Scientist: A tryptophan on one strand of our target, a phage protein, meets all three heavy-chain binding loops of this antibody Fv.

The target sequence is: MADFCKDCSIEMFGRDTGDLKGLITEDDFKAGYAMPVICEGCGCIWVDHEGQRVKPSEDKESWERC

The starting antibody is: VH: QVQLKESGPGLVAPSQSLSITCTVSGFSVSFTAVHWVRQPPGKGLEWLGIIEFDDEKDYDSALMSRLSISKDNSKSQVFLKMNSLQSTDTAMYYCASEETSKLGGLYYWGQGTLVTVSA VL: DVLMTQTPLSLPVSLGDQASISCRSSQILQSSSGTSYLEWYLQKPGQSPKLLIYKVSNRDSGVPDRFSGSGSGTDFTLKISGVEAEDLGVYYCFQSYRDSSTFGGGTQLEIK

Predicted starting complex, target first:
């Protein structure tokens, strides 16, 4: 029942398991939303529409890949 | 449902320290920034400082030598400490949070807690 | 720090009139990508402030269409078309571009 972001899945299992994929839509992400989740590998993070870990940019203008 | 609630001492003597706790429910403070804002009676809003999701902090430059903001993610609490109080620090003190899924904006506000600095 | 200057300090209007509130910053608020981090808040008597407008012109959810924000650089305006009694209160602009954030001094909207 462990959920892993895309980066942790690839690192730990050698493939994207998709655990946190699709919690928001691509349109949601383009509109400036990211989904807060608990990744069993990284802890408290946000993910984009593909389960990829993101964080706020320093100027809070966008979500950027970690 | 998101709620913020400030809890403070009410009355404080001059030269003493102020400690206020903001208790956040409805989401984790691990995912958002929390701001402190005060309002002296009959006056405007004054921004005091921010603690970011990753514990980065920033303060009003005139007050930074007297301010400290911290948080406890496991308790969903954010703390404001202000030293060397004077009567001009009498104000309604608010905590306000940004939205967890969006960037920027003070979307949620507590009701505020009045702190009176008087001998 | 960035100084935010609001005018007027007090704005008496009749119901149905348009109200216009100005906010000027001592520094350009526009980021390198073109976004300006300027917000407007309304504080009704006895209440906590509430967000109306973010990033200059975007209305928060549930904010009526009669509220509109505009501006760029250092000059920003909030307009209220067809002022209603529920719009009474103090309006604040707020910049959150960098370092420390700053509220304007406030504009009291008075009906009548």
């Amino acid at each position: 029942m462990a959920d892993f972001c895309k980066d942790c899945s690839i690192e730990m299992f050698g493939r994207d398991t998709g655990d946190l994929k699709g919690l928001i839509t691509e349109d949601d992400f383009k509109a400036g939303y990211a989904m807060p989740v608990i990744c069993e590998g990284c802890g408290c993070i946000w993910v984009d529409h593909e389960g990829q870990r993101v964080k706020p940019s320093e100027d809070k203008e966008s979500w950027e890949r970690c | 449902q998101v709620q913020l609630k400030e809890s403070g001492p009410g009355l404080v003597a001059p030269s003493q320290s102020l400690s206020i706790t903001c208790t956040v429910s409805g989401f984790s403070v691990s995912f958002t920034a929390v701001h402190w804002v005060r309002q002296p009676p009959g006056k405007g809003l004054e921004w005091l400082g921010i603690i970011e999701f990753d514990d980065e902090k920033d303060y009003d430059s005139a007050l930074m030598s007297r301010l400290s903001i911290s948080k406890d993610n496991s308790k969903s609490q954010v703390f404001l400490k202000m030293n060397s109080l004077q009567s001009t620090d009498t104000a309604m003190y608010y905590c306000a949070s940004e939205e967890t899924s969006k960037l920027g904006g003070l979307y949620y506000w507590g009701q505020g807690t009045l702190v009176t600095v008087s001998a | 720090d960035v100084l935010m200057t609001q005018t007027p300090l007090s704005l008496p209007v009749s119901l149905g009139d348009q109200a216009s509130i100005s906010c000027r910053s001592s520094q350009i608020l526009q980021s390198s990508s073109g976004t300006s981090y300027l917000e407007w808040y309304l504080q009704k008597p006895g209440q906590s402030p509430k967000l109306l407008i973010y990033k200059v012109s975007n209305r928060d959810s549930g904010v009526p269409d009669r509220f509109s924000g505009s501006g760029s650089g250092t000059d920003f305006t909030l307009k209220i078309s067809g002022v209603e009694a529920e719009d009474l209160g103090v309006y604040y602009c707020f910049q959150s571009y960098r370092d420390s954030s700053t509220f304007g001094g406030g504009t009291q909207l008075e009906i009548k």

Colleague: That is W46. Target residues go unprefixed, while H: and L: mark the heavy and light chains, each numbered sequentially. Every structure and binding change here is computed, with no measurement to confirm it. Each mutant is compared with the parent sequence, the best design so far.

Scientist: Should I expect H:F53L with H:L103A to boost binding?

Colleague: No, expect a decline. H:F53 rests against W46 and P56, and H:L103 against P56, K60, S62 and W63. The mutant has no reliable pose, but shrinking both side chains plausibly leaves this surface poorly covered.

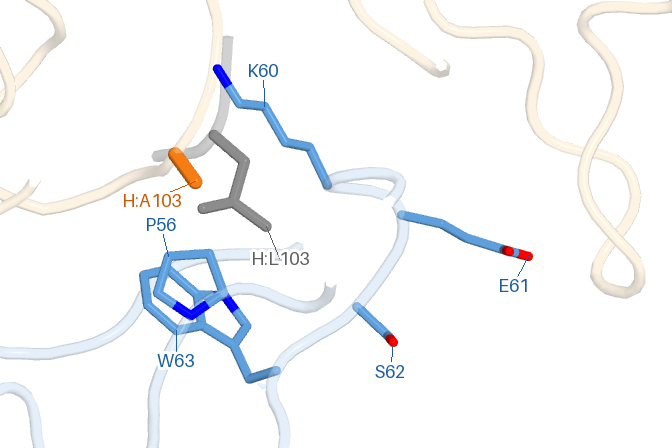
H:L103A beside P56, K60 and W63, with the old side chain gray, the new one orange and target residues blue. Throughout, dashed lines are the polar contacts of just the one model drawn; a bond that most other predictions lack is treated as absent in the text.

Scientist: Does H:F31D with H:S101A weaken or strengthen binding?

Colleague: It weakens predicted binding. H:F31 covers P36, C44, I45 and W46, a nonpolar patch that probably disfavors charged aspartate. H:S101 hydrogen-bonds to the A34 backbone through both backbone and hydroxyl, and alanine lacks that hydroxyl. The new contacts are uncertain.

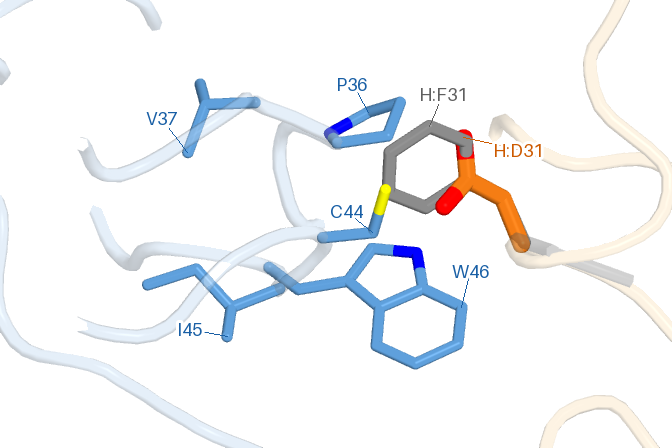
H:F31D laid onto the parent's pose, near P36, C44, I45 and W46.

Scientist: I need a binder at least as good as the parent sequence. Does H:E98D with H:S101V clear that bar?

Colleague: No, it is predicted to fall short. H:E98 forms a salt bridge with K60, which shorter aspartate may struggle to reach, and valine has no hydroxyl for A34. Without a dependable pose, both explanations remain inferences.

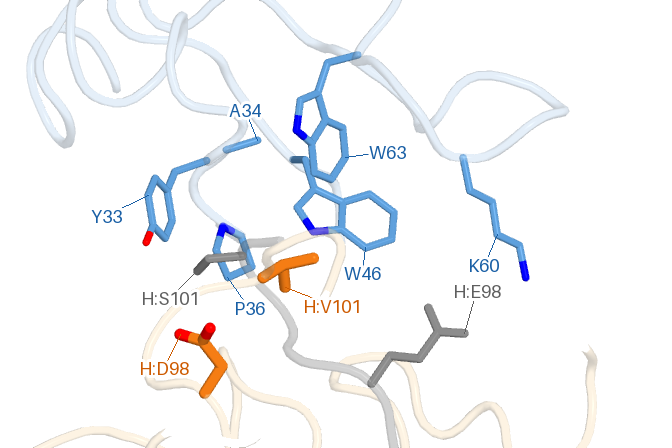
H:S101V and H:E98D with Y33, A34, W46 and K60.

Scientist: I'm tempted to drop H:E52L with L:T35I. Would I miss a better binder?

Colleague: No, predicted binding declines. H:E52 also pairs with K60, and L:T35 lies against E61. The mutant's placement is unclear, but purely hydrophobic side chains may suit these charged neighbors poorly.

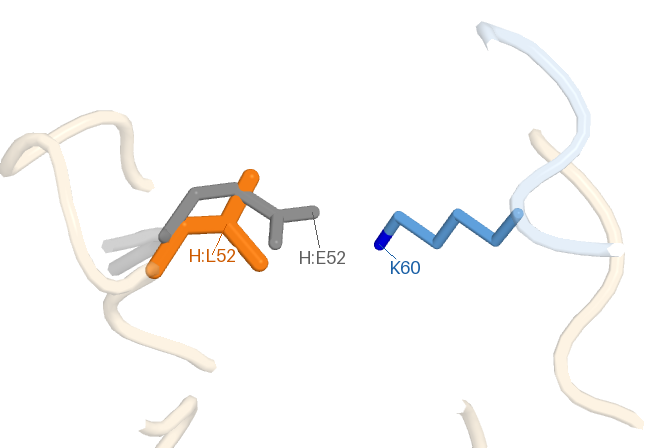
H:E52L beside K60.

Scientist: Should I expect a boost from H:F53M with H:L103S?

Colleague: No, a decline is expected. Flexible methionine replaces the ring against W46 and P56, while small, polar serine replaces the leucine reaching W63. Lost packing is a reasonable guess, though no trustworthy pose shows it.

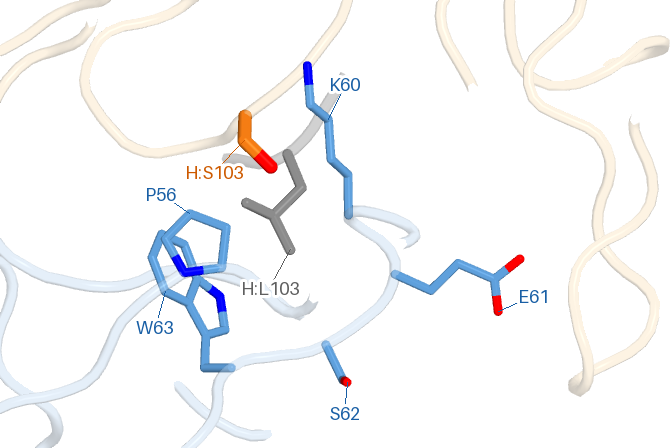
H:L103S near P56, K60, S62 and W63.

Scientist: Does H:F31I with H:S101L strengthen binding or weaken it?

Colleague: It weakens it, by prediction, and leaves the pose unresolved. Isoleucine branches close to the backbone and may fit the P36 and W46 patch less well than phenylalanine. Leucine also removes the hydroxyl that bonds to A34.

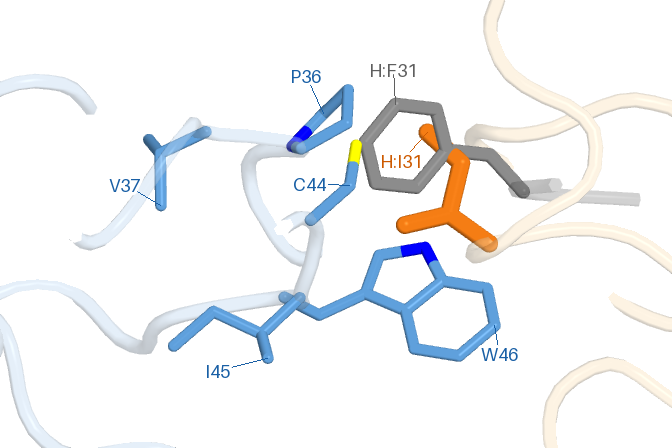
H:F31I near P36, C44, I45 and W46.

Scientist: Is H:L103F with L:S33Y at least as good as the parent sequence?

Colleague: No, its computed binding falls short. H:L103 sits by P56 and W63, and L:S33 hydrogen-bonds to E61. Both become bulky aromatics, so crowding is possible, but with no firm pose I cannot separate their effects.

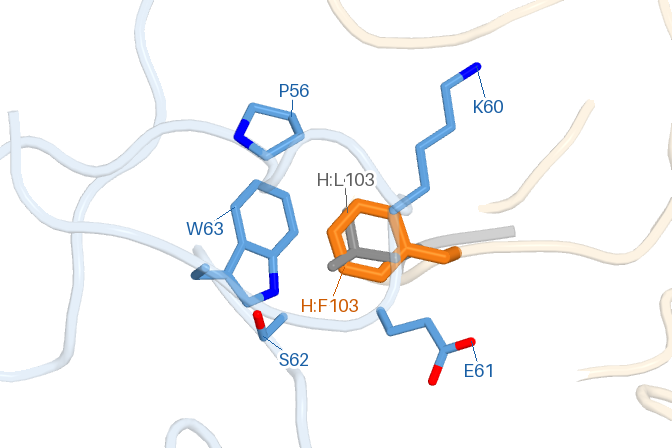
H:L103F near P56, K60, E61 and W63.

Scientist: Would dropping H:F53L with H:E98A cost me a better binder?

Colleague: No, expect weaker binding. The ring against W46 and P56 goes, along with a charge that pairs with K60. Either loss could matter, and the resulting geometry is uncertain.

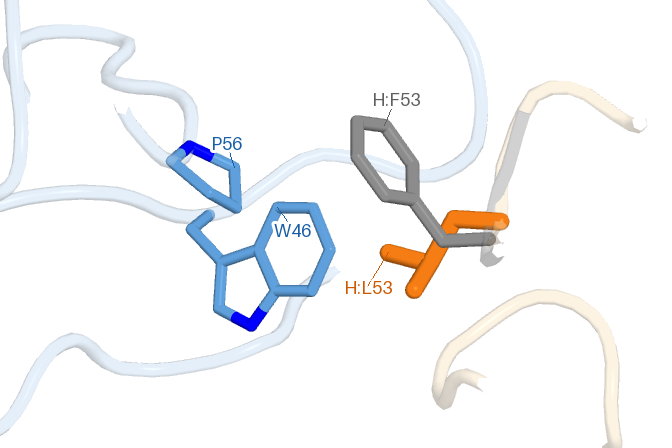
H:F53L laid onto the parent's pose, beside W46 and P56.

Scientist: Should H:T100V with L:Y37F improve binding?

Colleague: No, expect little change, so the parent sequence stays. H:T100 makes a backbone hydrogen bond to W46, and L:Y37 leans on E61. The mutant cannot be placed confidently, but these similarly shaped replacements could preserve both contacts.

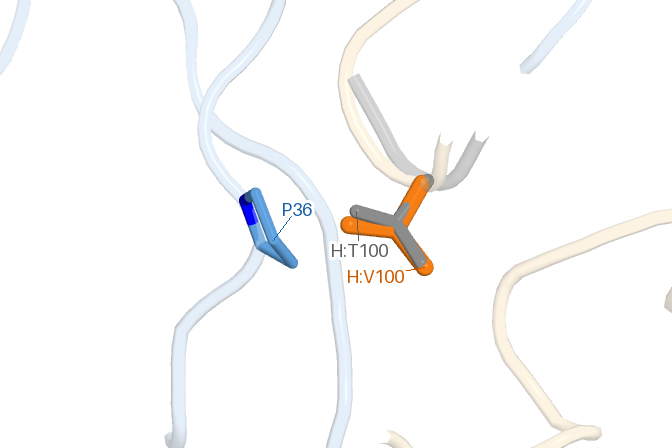
H:T100V beside P36.

Scientist: Does H:F31S with H:L103N weaken or strengthen binding?

Colleague: It weakens modelled binding. Hydrophobic side chains facing W46 and W63 both turn polar, probably sacrificing buried nonpolar surface, although the new arrangement is unknown.

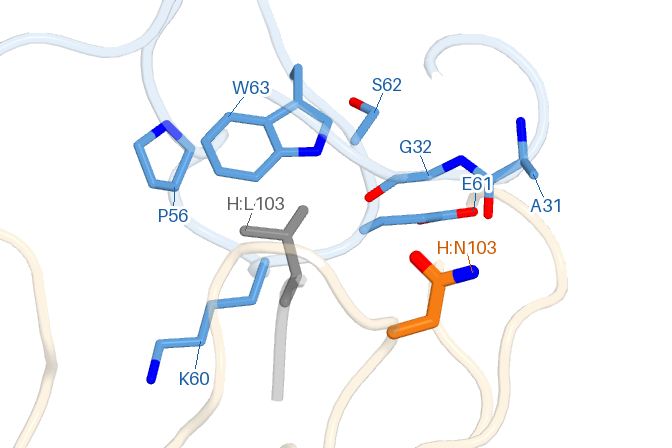
H:L103N laid onto the parent's pose, near P56, K60, S62 and W63.

Scientist: Does H:L103F with L:T35N clear the parent's bar?

Colleague: Yes, it is predicted to surpass it, and becomes the parent sequence. H:F103 keeps leucine's contacts with P56, K60, S62 and W63 and adds E61, while L:N35 only grazes E61, where threonine packed. K60 trades its salt bridges with H:E52 and H:E98 for one with H:E56, and now rests against H:E52 and H:F53. The larger ring may fill this loop better. Since H:L103F fares worse alongside L:S33Y, its partner mutation evidently matters.

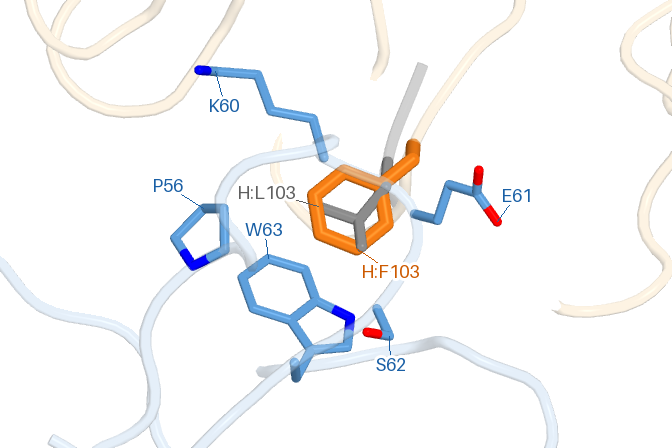
H:L103F with P56, K60, E61, S62 and W63.

Scientist: I'm tempted to skip L:S33A with L:Y37D. Would I miss an improvement?

Colleague: No, predicted binding is about the same, and neither mutation is kept. Both positions lose hydrogen bonds to E61, tyrosine's packing goes, and aspartate puts a like charge nearby. The contacts don't explain why this is tolerated.

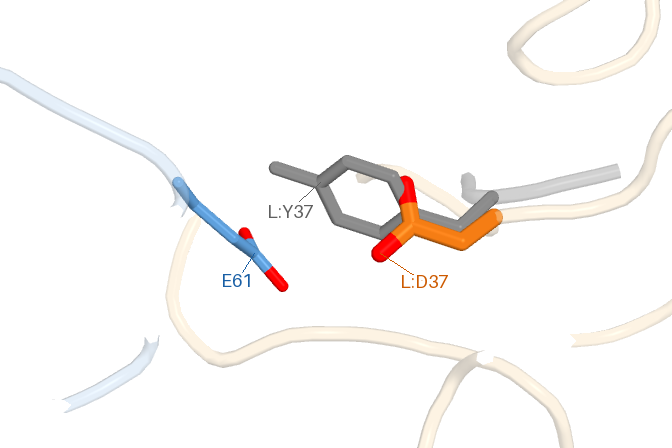
L:Y37D beside E61.

Scientist: Should I expect H:E52L with H:K102F to boost binding?

Colleague: No, expect a decline. H:E52 lies against K60, while H:K102 both packs against Y33 and hydrogen-bonds to it. No reliable pose emerges, but losing polar groups at either place could be costly.

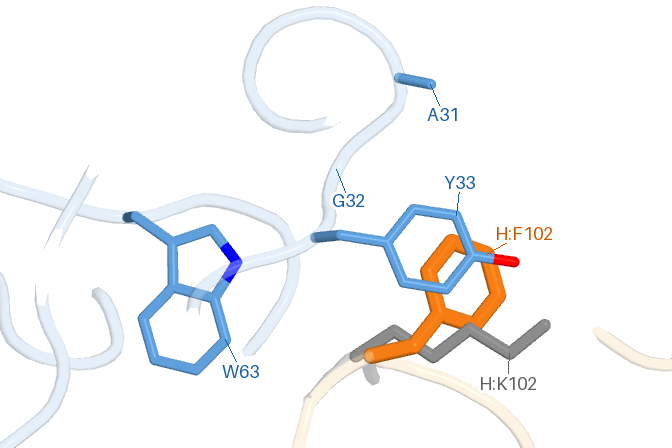
H:K102F near G32, Y33 and W63.

Scientist: Does H:F31L with H:F53Y weaken or strengthen binding?

Colleague: It strengthens predicted binding, and both mutations join the parent sequence. H:L31 still covers P36, C44, I45 and W46, and H:Y53 still meets W46, P56 and K60. The unchanged contacts don't explain the gain, though either residue might fit more snugly. Unlike leucine or methionine at H:53, tyrosine keeps an aromatic ring against W46.

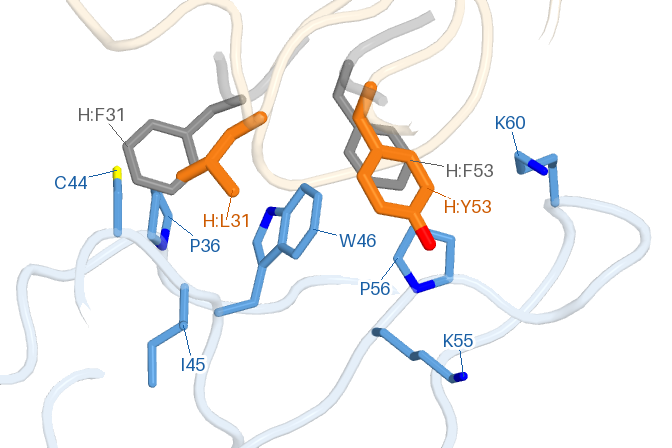
H:F31L and H:F53Y with P36, C44, I45, W46, P56 and K60.

Scientist: I need to match that parent. Does H:L31I with L:S31V manage it?

Colleague: No, it falls short in the prediction. H:I31 touches the same residues as leucine, but L:V31 loses serine's hydrogen bond and scarcely reaches E61. K60 loses contact with H:Y53 while regaining salt bridges to H:E52 and H:E98. Those bridges apparently don't offset the lost contacts or isoleucine's different shape.

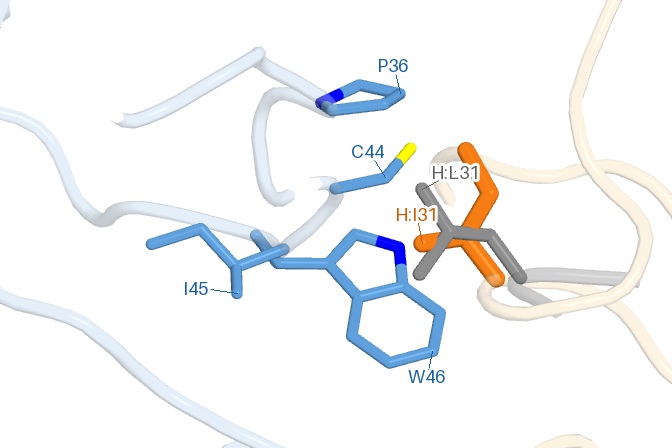
H:L31I near P36, C44, I45 and W46.

Scientist: If I drop H:L31F with H:F103L from the panel, do I lose a better binder?

Colleague: No, restoring those starting residues lowers predicted binding. H:F31 covers the same patch, but H:L103 no longer reaches E61. K60 again leaves H:Y53 and regains its bridge to H:E52. This supports H:L31 and H:F103 as a pair, without saying which matters more.

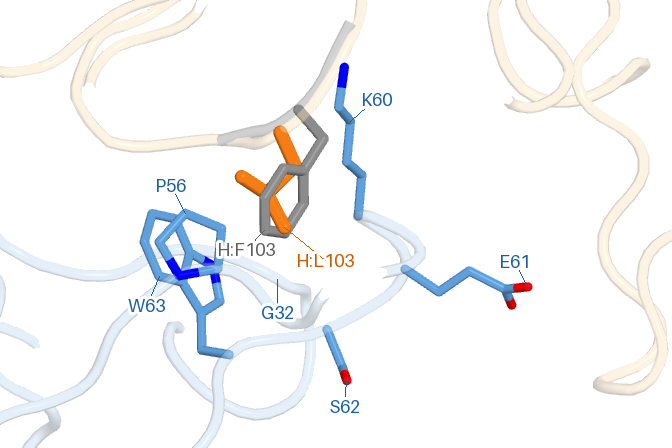
H:F103L near P56, K60, E61 and W63.

Scientist: Should I expect H:E52Q with H:T100P to boost binding?

Colleague: Yes, a boost is predicted, and both are carried forward. H:Q52 stays against K60, uncharged but still polar. H:P100 retains the backbone hydrogen bond to W46, presumably through its carbonyl, since proline has no amide hydrogen. Proline might steady the loop, but the contacts alone neither explain the gain nor assign it to one mutation.

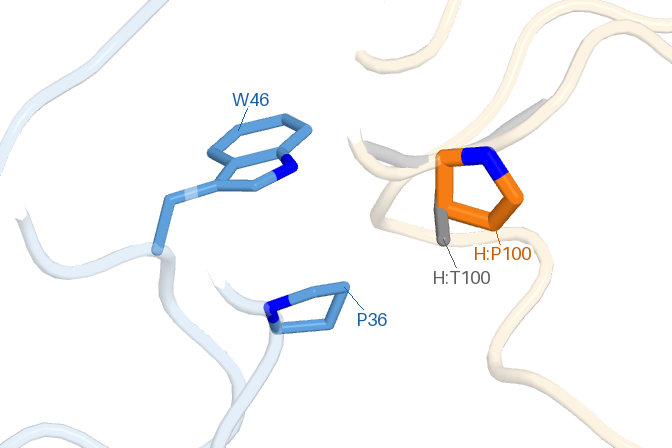
H:T100P beside P36 and W46.

Scientist: Which design is best overall?

Colleague: The one carrying H:F31L, H:E52Q, H:F53Y, H:T100P, H:L103F and L:T35N. It is predicted to bind far better than the start, with moderate confidence in its modelled interface.

Its sequence is: VH: QVQLKESGPGLVAPSQSLSITCTVSGFSVSLTAVHWVRQPPGKGLEWLGIIQYDDEKDYDSALMSRLSISKDNSKSQVFLKMNSLQSTDTAMYYCASEEPSKFGGLYYWGQGTLVTVSA VL: DVLMTQTPLSLPVSLGDQASISCRSSQILQSSSGNSYLEWYLQKPGQSPKLLIYKVSNRDSGVPDRFSGSGSGTDFTLKISGVEAEDLGVYYCFQSYRDSSTFGGGTQLEIK

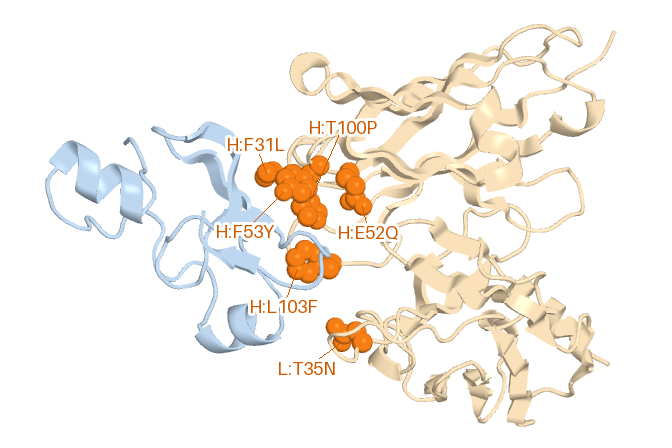
The whole final complex, with the target pale blue, the antibody pale orange and side chains that differ from the start as orange spheres.

Scientist: So what does this target want from a binder?

Colleague: The predictions favor hydrophobic cover for its strands: leucine at H:31 over P36, C44, I45 and W46, tyrosine at H:53 against W46 and P56, and phenylalanine at H:103 between P56 and W63. They also favor designs with proline at H:100 and serine at H:101, making backbone hydrogen bonds to W46 and A34, and lysine at H:102 against Y33.

Around the charged loop, the favored partners are polar. H:Q52 and H:E56 meet K60, and extra salt bridges there don't guarantee better predicted binding. L:S31, L:S33, L:N35 and L:Y37 hydrogen-bond to E61, though L:S33 and L:Y37 appear replaceable together.

Because the mutations come in pairs, each preference is an inference. Within that limit, the predictions argue against small or polar residues at H:31 and H:103, isoleucine at H:31, leucine at H:52, losing the ring at H:53, and replacing the serine at H:101 with a nonpolar side chain.